Scientist: The target is a thioredoxin-like fold domain-containing protein from Nitrospirota, possibly one domain of it: MPNITLLHSPTCGACPSAKRVWKELRVKYSFSYREVDITTPDGQELANRHSVRAVPATIIDGRLTFVGVPSRQSAEKALQLKMRPQGA

The starting binder is a nanobody: QVQLQESGGGLVQPGGSLRLSCAASGRIENYEAMSWFRQAPGKEREFVAVAGRNGGGTFYADSVQGRFTVSRDDAKNTVYLQMNSLKPEDTAVYYCAIWAFSPRGASYFYWGQGTQVTVSA

Where do they meet?

Colleague: Numbering each chain sequentially, with no antibody scheme, the binder's CDR3 lies along target loops S9 to G13 and V52 to P56. Its framework, CDR1 and CDR2 cover the target helix around Q44, and CDR1 also reaches target S9 and T11. Every structure and effect on binding here is a computational prediction, not a measurement.

Scientist: The start is our first reference. With E to Y at position 32 and F to L at 101, is the binder tighter or looser?

Colleague: Far looser, by prediction. Binder E32 hydrogen-bonds to target S9 and T11; tyrosine keeps only the S9 bond and leans onto I38 and T39. Binder F101 rests against target T11, which leucine only grazes. Both mutations may loosen the hold on this loop.

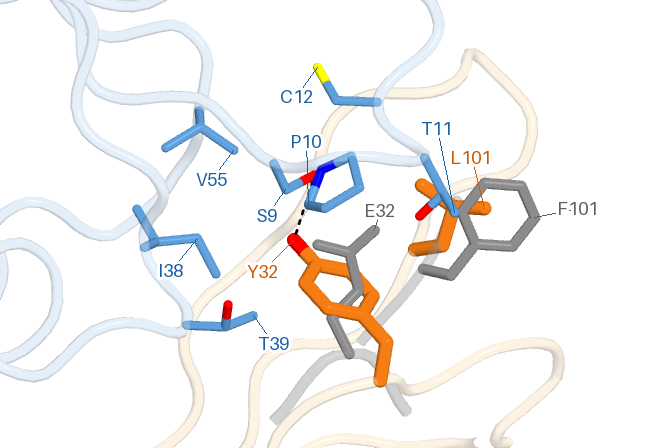
E to Y at 32 and F to L at 101 near target S9 and T11, with old side chains gray, new ones orange and target residues blue. Each close-up shows one of several predicted models, with close polar atoms joined by dashes; some don't hold up in repeat predictions, and the text doesn't count them.

Scientist: How does W to Y at position 99 with G to V at 105 rank?

Colleague: Far below the reference in predicted binding. Binder W99 spans target I38 and R53 to V55. The smaller tyrosine shifts toward S9 and T39, apparently giving up that bridge. Binder V105 also loses glycine's backbone bonds to target G13 and A14.

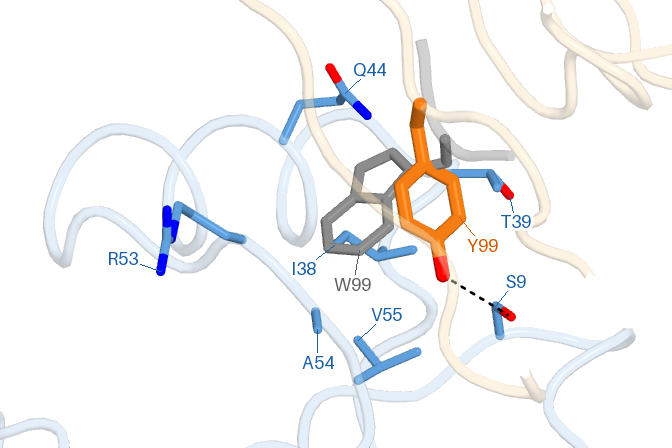
W to Y at 99 among target S9, I38 and V55.

Scientist: Which way do F to L at position 101 and S to G at 107 push binding?

Colleague: Sharply downward, as modelled. Binder L101 again only brushes target T11. Glycine lacks the hydroxyl that binder S107 offers target S9, and the backbone bond to V55 goes too, perhaps because the loop is more flexible.

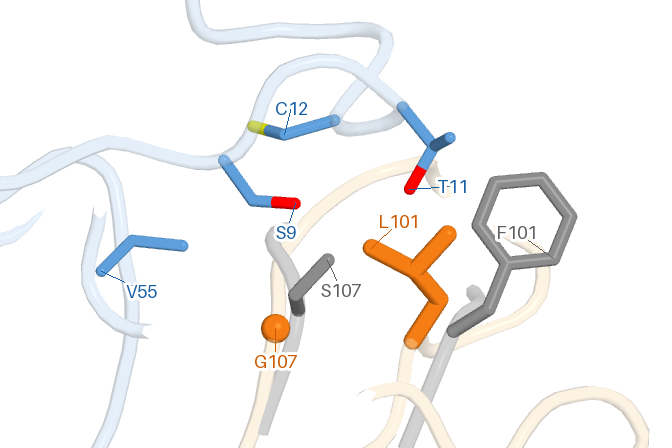
S to G at 107 and F to L at 101 near target S9, T11 and V55.

Scientist: Would E to V at position 32 with Y to K at 108 bind more weakly or more strongly?

Colleague: Much more weakly, the prediction says. Valine's side chain cannot hydrogen-bond to target S9 or T11, and lysine hardly meets target A54, where binder Y108 sits. Either loss could matter.

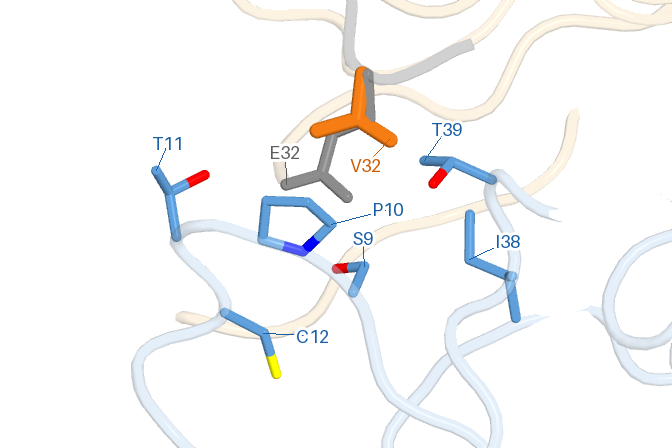
E to V at 32 beside target S9 and T11.

Scientist: Is G to A at position 52 with F to I at 101 tighter or looser?

Colleague: Predicted tighter, so it becomes the reference. Binder I101 reaches target C12 as well as T11, and A52 gains a faint touch on target T39. Branched isoleucine may fit this loop better than a ring, though neither mutation is isolated. Binder E32 loses its packing against target T11, and G105 its bond to target A14.

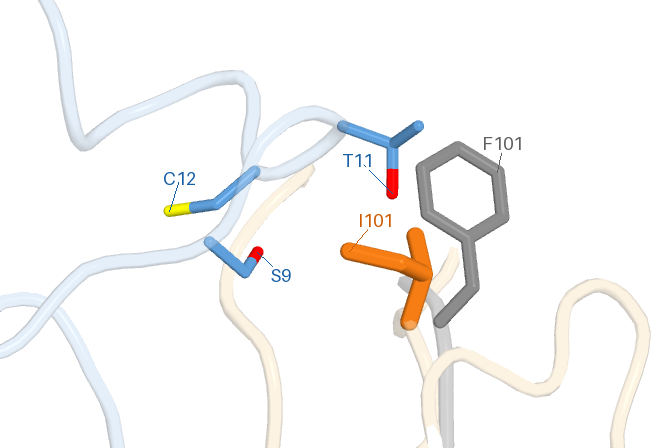
F to I at 101 beside target T11 and C12.

Scientist: Where does S to E at position 35 with A to S at 106 rank?

Colleague: Far below the new reference, with no reliable binding pose predicted. In the reference, binder S35 hydrogen-bonds to target Q44, while A106 just skims target V55. A longer, charged residue might crowd Q44, but there are no new contacts to confirm that.

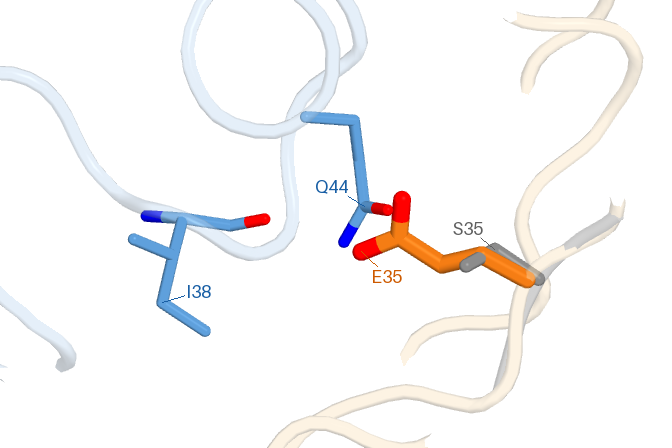
S to E at 35, laid onto the earlier design's pose, near target I38 and Q44.

Scientist: In which direction do F to L at position 59 and W to Y at 99 move binding?

Colleague: Steeply down, by computation. Binder L59 retains the contact with target P41. Binder Y99 bonds to target S9 but abandons R53 and A54. Meanwhile binder E32 loses its S9 bond and S107 its backbone bond to target V55, suggesting a wider disturbance.

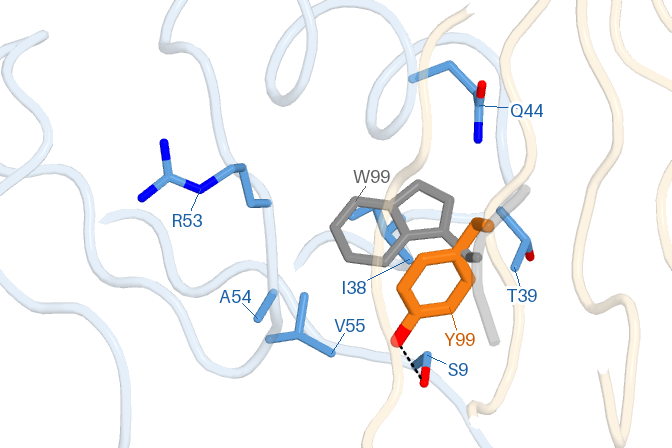
W to Y at 99 with target S9, R53 and A54.

Scientist: Take A to M at position 33, W to F at 99 and Y to F at 108. Weaker or stronger?

Colleague: Much weaker is the expectation. The original residues touch target T39, I38 and R53 to V55. The variant cannot be placed with confidence, so contacts cannot tell us which mutation hurts.

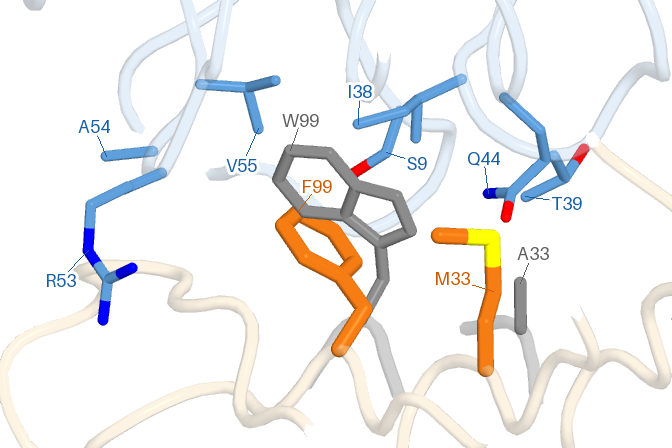
W to F at 99 and A to M at 33 near target I38, T39 and V55.

Scientist: Is W to Y at position 99, with G to N at 105 and F to L at 109, tighter or looser?

Colleague: Far looser, as predicted. Of tryptophan's target partners, tyrosine keeps only I38. Binder L109 holds target R53 but loses A47. Binder N105 regains the backbone bond to target A14, which seemingly cannot offset the lost packing.

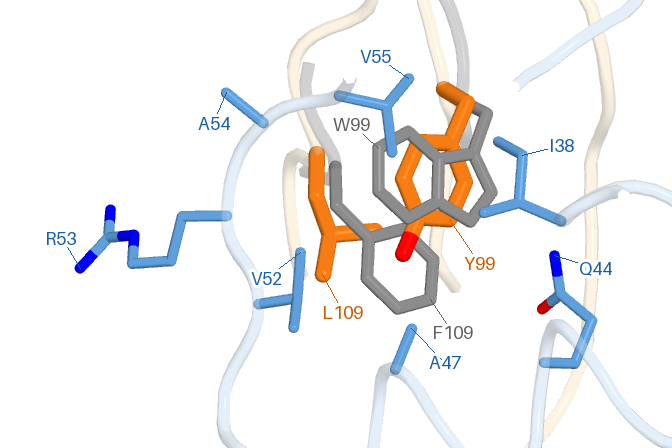
W to Y at 99 and F to L at 109 near target I38, A47 and R53.

Scientist: How should I rank S to N at position 35 with V to W at 50?

Colleague: Far below the reference, and the computed pose is uncertain. Binder S35 and V50 both meet target Q44, so enlarging them may leave too little room for it.

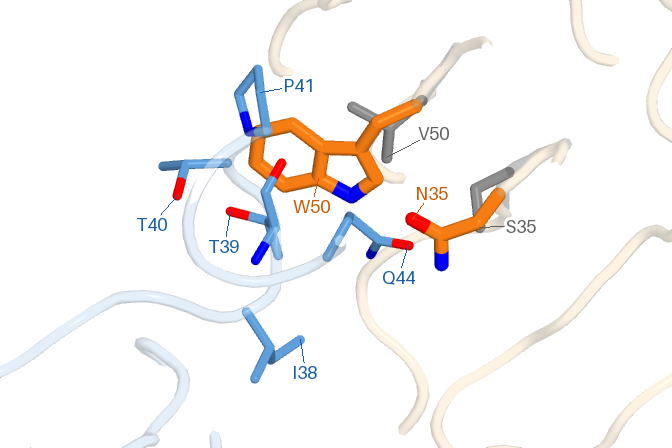
V to W at 50 and S to N at 35, laid onto the earlier design's pose, near target P41 and Q44.

Scientist: Where do A to P at position 33 and G to L at 105 send binding?

Colleague: A long way down, in the prediction. Binder P33 touches target I38 as well as T39, and L105 adds packing against target G13 and a backbone bond to A14. These contacts don't explain the drop; backbone strain from adding proline or removing glycine is one possibility.

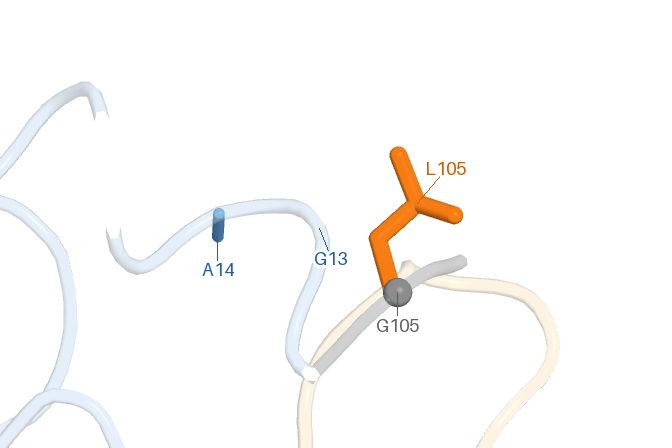
G to L at 105 beside target G13 and A14.

Scientist: Would W to Y at position 99 with S to T at 107 be weaker or stronger?

Colleague: Predicted to be much weaker. Tyrosine again gives up target R53 and A54, and binder T107 loses serine's backbone bond to target V55. Together they probably weaken CDR3's grip on that stretch.

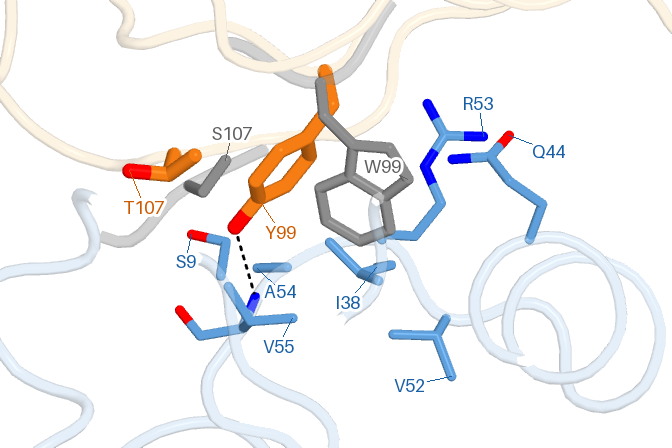
W to Y at 99 and S to T at 107 near target R53, A54 and V55.

Scientist: And N to R at position 54 with S to V at 107, tighter or looser?

Colleague: Tighter, as modelled, and this is now the reference. Binder V107 keeps the backbone bond to target V55 and nestles against C12 and V55, nonpolar neighbors that plausibly suit valine. Binder R54 reaches target T11, where asparagine has no steady contact, and binder E32 packs more broadly. The credit could belong to either mutation.

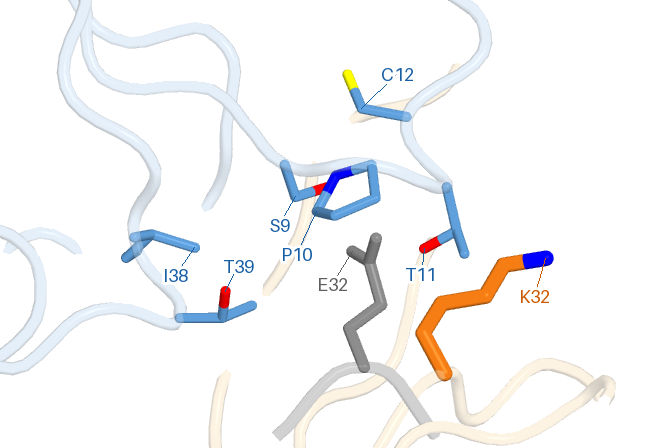
E to K at 32 near target S9 and T11.

Scientist: That variant comes out of turn: E to K at position 32, S to L at 35 and V to L at 50 precedes it. How does this one rank against the reference that still has binder N54 and S107?

Colleague: Far below it in predicted binding, with no dependable pose, so it is not carried forward. Lysine reverses the charge beside target S9 and T11, and leucine at 35 cannot hydrogen-bond to target Q44, though the cause is unresolved. N to R at 54 with S to V at 107 then follows, giving the reference we continue from.

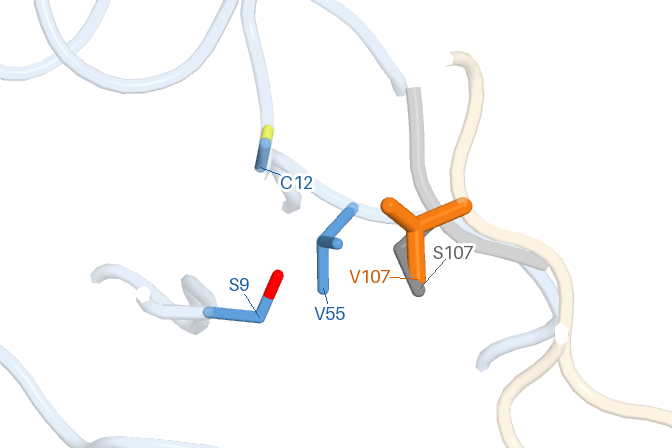
S to V at 107 beside target C12 and V55.

Scientist: Which way do G to Y at position 105 and Y to D at 108 push binding?

Colleague: Downward, the prediction says. Binder Y105 makes a backbone bond to target G13, which glycine only brushes in this reference. But aspartate loses tyrosine's packing against target A54, and binder W111 leaves target N48. Those losses may outweigh the bond.

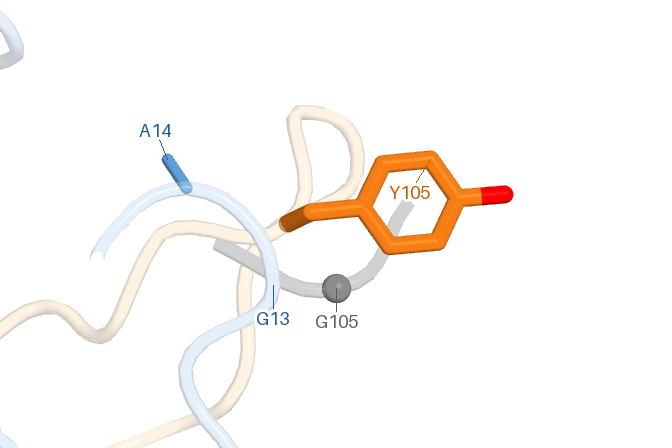
G to Y at 105 beside target G13 and A14.

Scientist: Would I to T at position 28, A to L at 106 and F to L at 109 make binding weaker or stronger?

Colleague: Stronger, by prediction, so all three are kept. Binder L106 reaches target P56, a nonpolar contact that alanine lacks and a plausible source of gain. Binder G105 regains its backbone bonds to target G13 and A14. Binder L109 loses target A47 but keeps R53, while position 28 has no steady contact either way. Some packing by binder E32, A33 and W99 is lost.

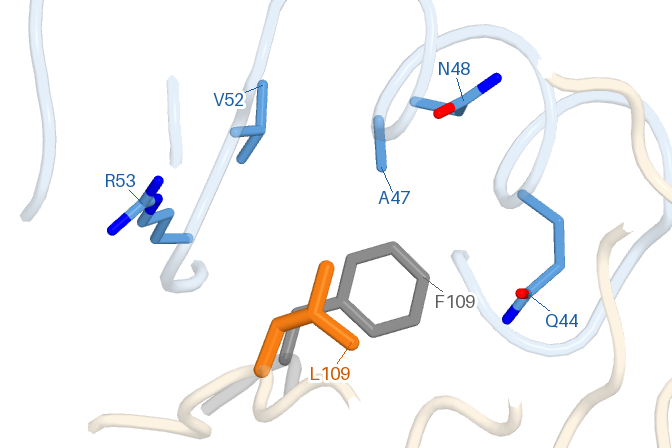
F to L at 109 near target A47 and R53.

Scientist: Which design is best overall?

Colleague: That one, with a confidently modelled interface and far better predicted binding than the start. It carries T28, A52, R54, I101, L106, V107 and L109: QVQLQESGGGLVQPGGSLRLSCAASGRTENYEAMSWFRQAPGKEREFVAVAARRGGGTFYADSVQGRFTVSRDDAKNTVYLQMNSLKPEDTAVYYCAIWAISPRGLVYLYWGQGTQVTVSA

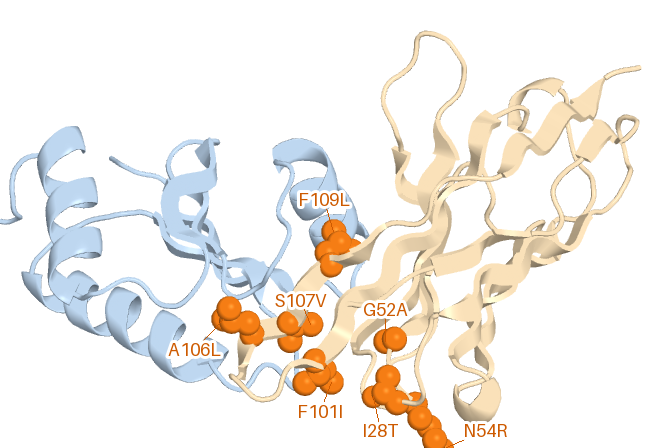
The final complex, target pale blue and binder pale orange, with side chains that differ from the start as orange spheres.

Scientist: So what does this target want from a binder?

Colleague: The predictions favor a CDR3 that bonds backbone to backbone, from binder 105, 107 and 109 to target G13 and A14, V55 and R53. They favor aliphatic side chains at binder 101, 106 and 107, near target C12, P56 and V55, although each arrives with other mutations.

They also favor keeping binder W99 as a broad bridge from target I38 to V55, E32 as a polar partner for target S9 and T11, Y108 against target A54, and glycine at 105. Binder F37, F47 and F59 cover the target helix, with small S35 and V50 meeting its Q44. Avoid shrinking binder 99, putting charge at 108 or adding bulk at 35 and 50: every variant that does so is predicted to bind worse.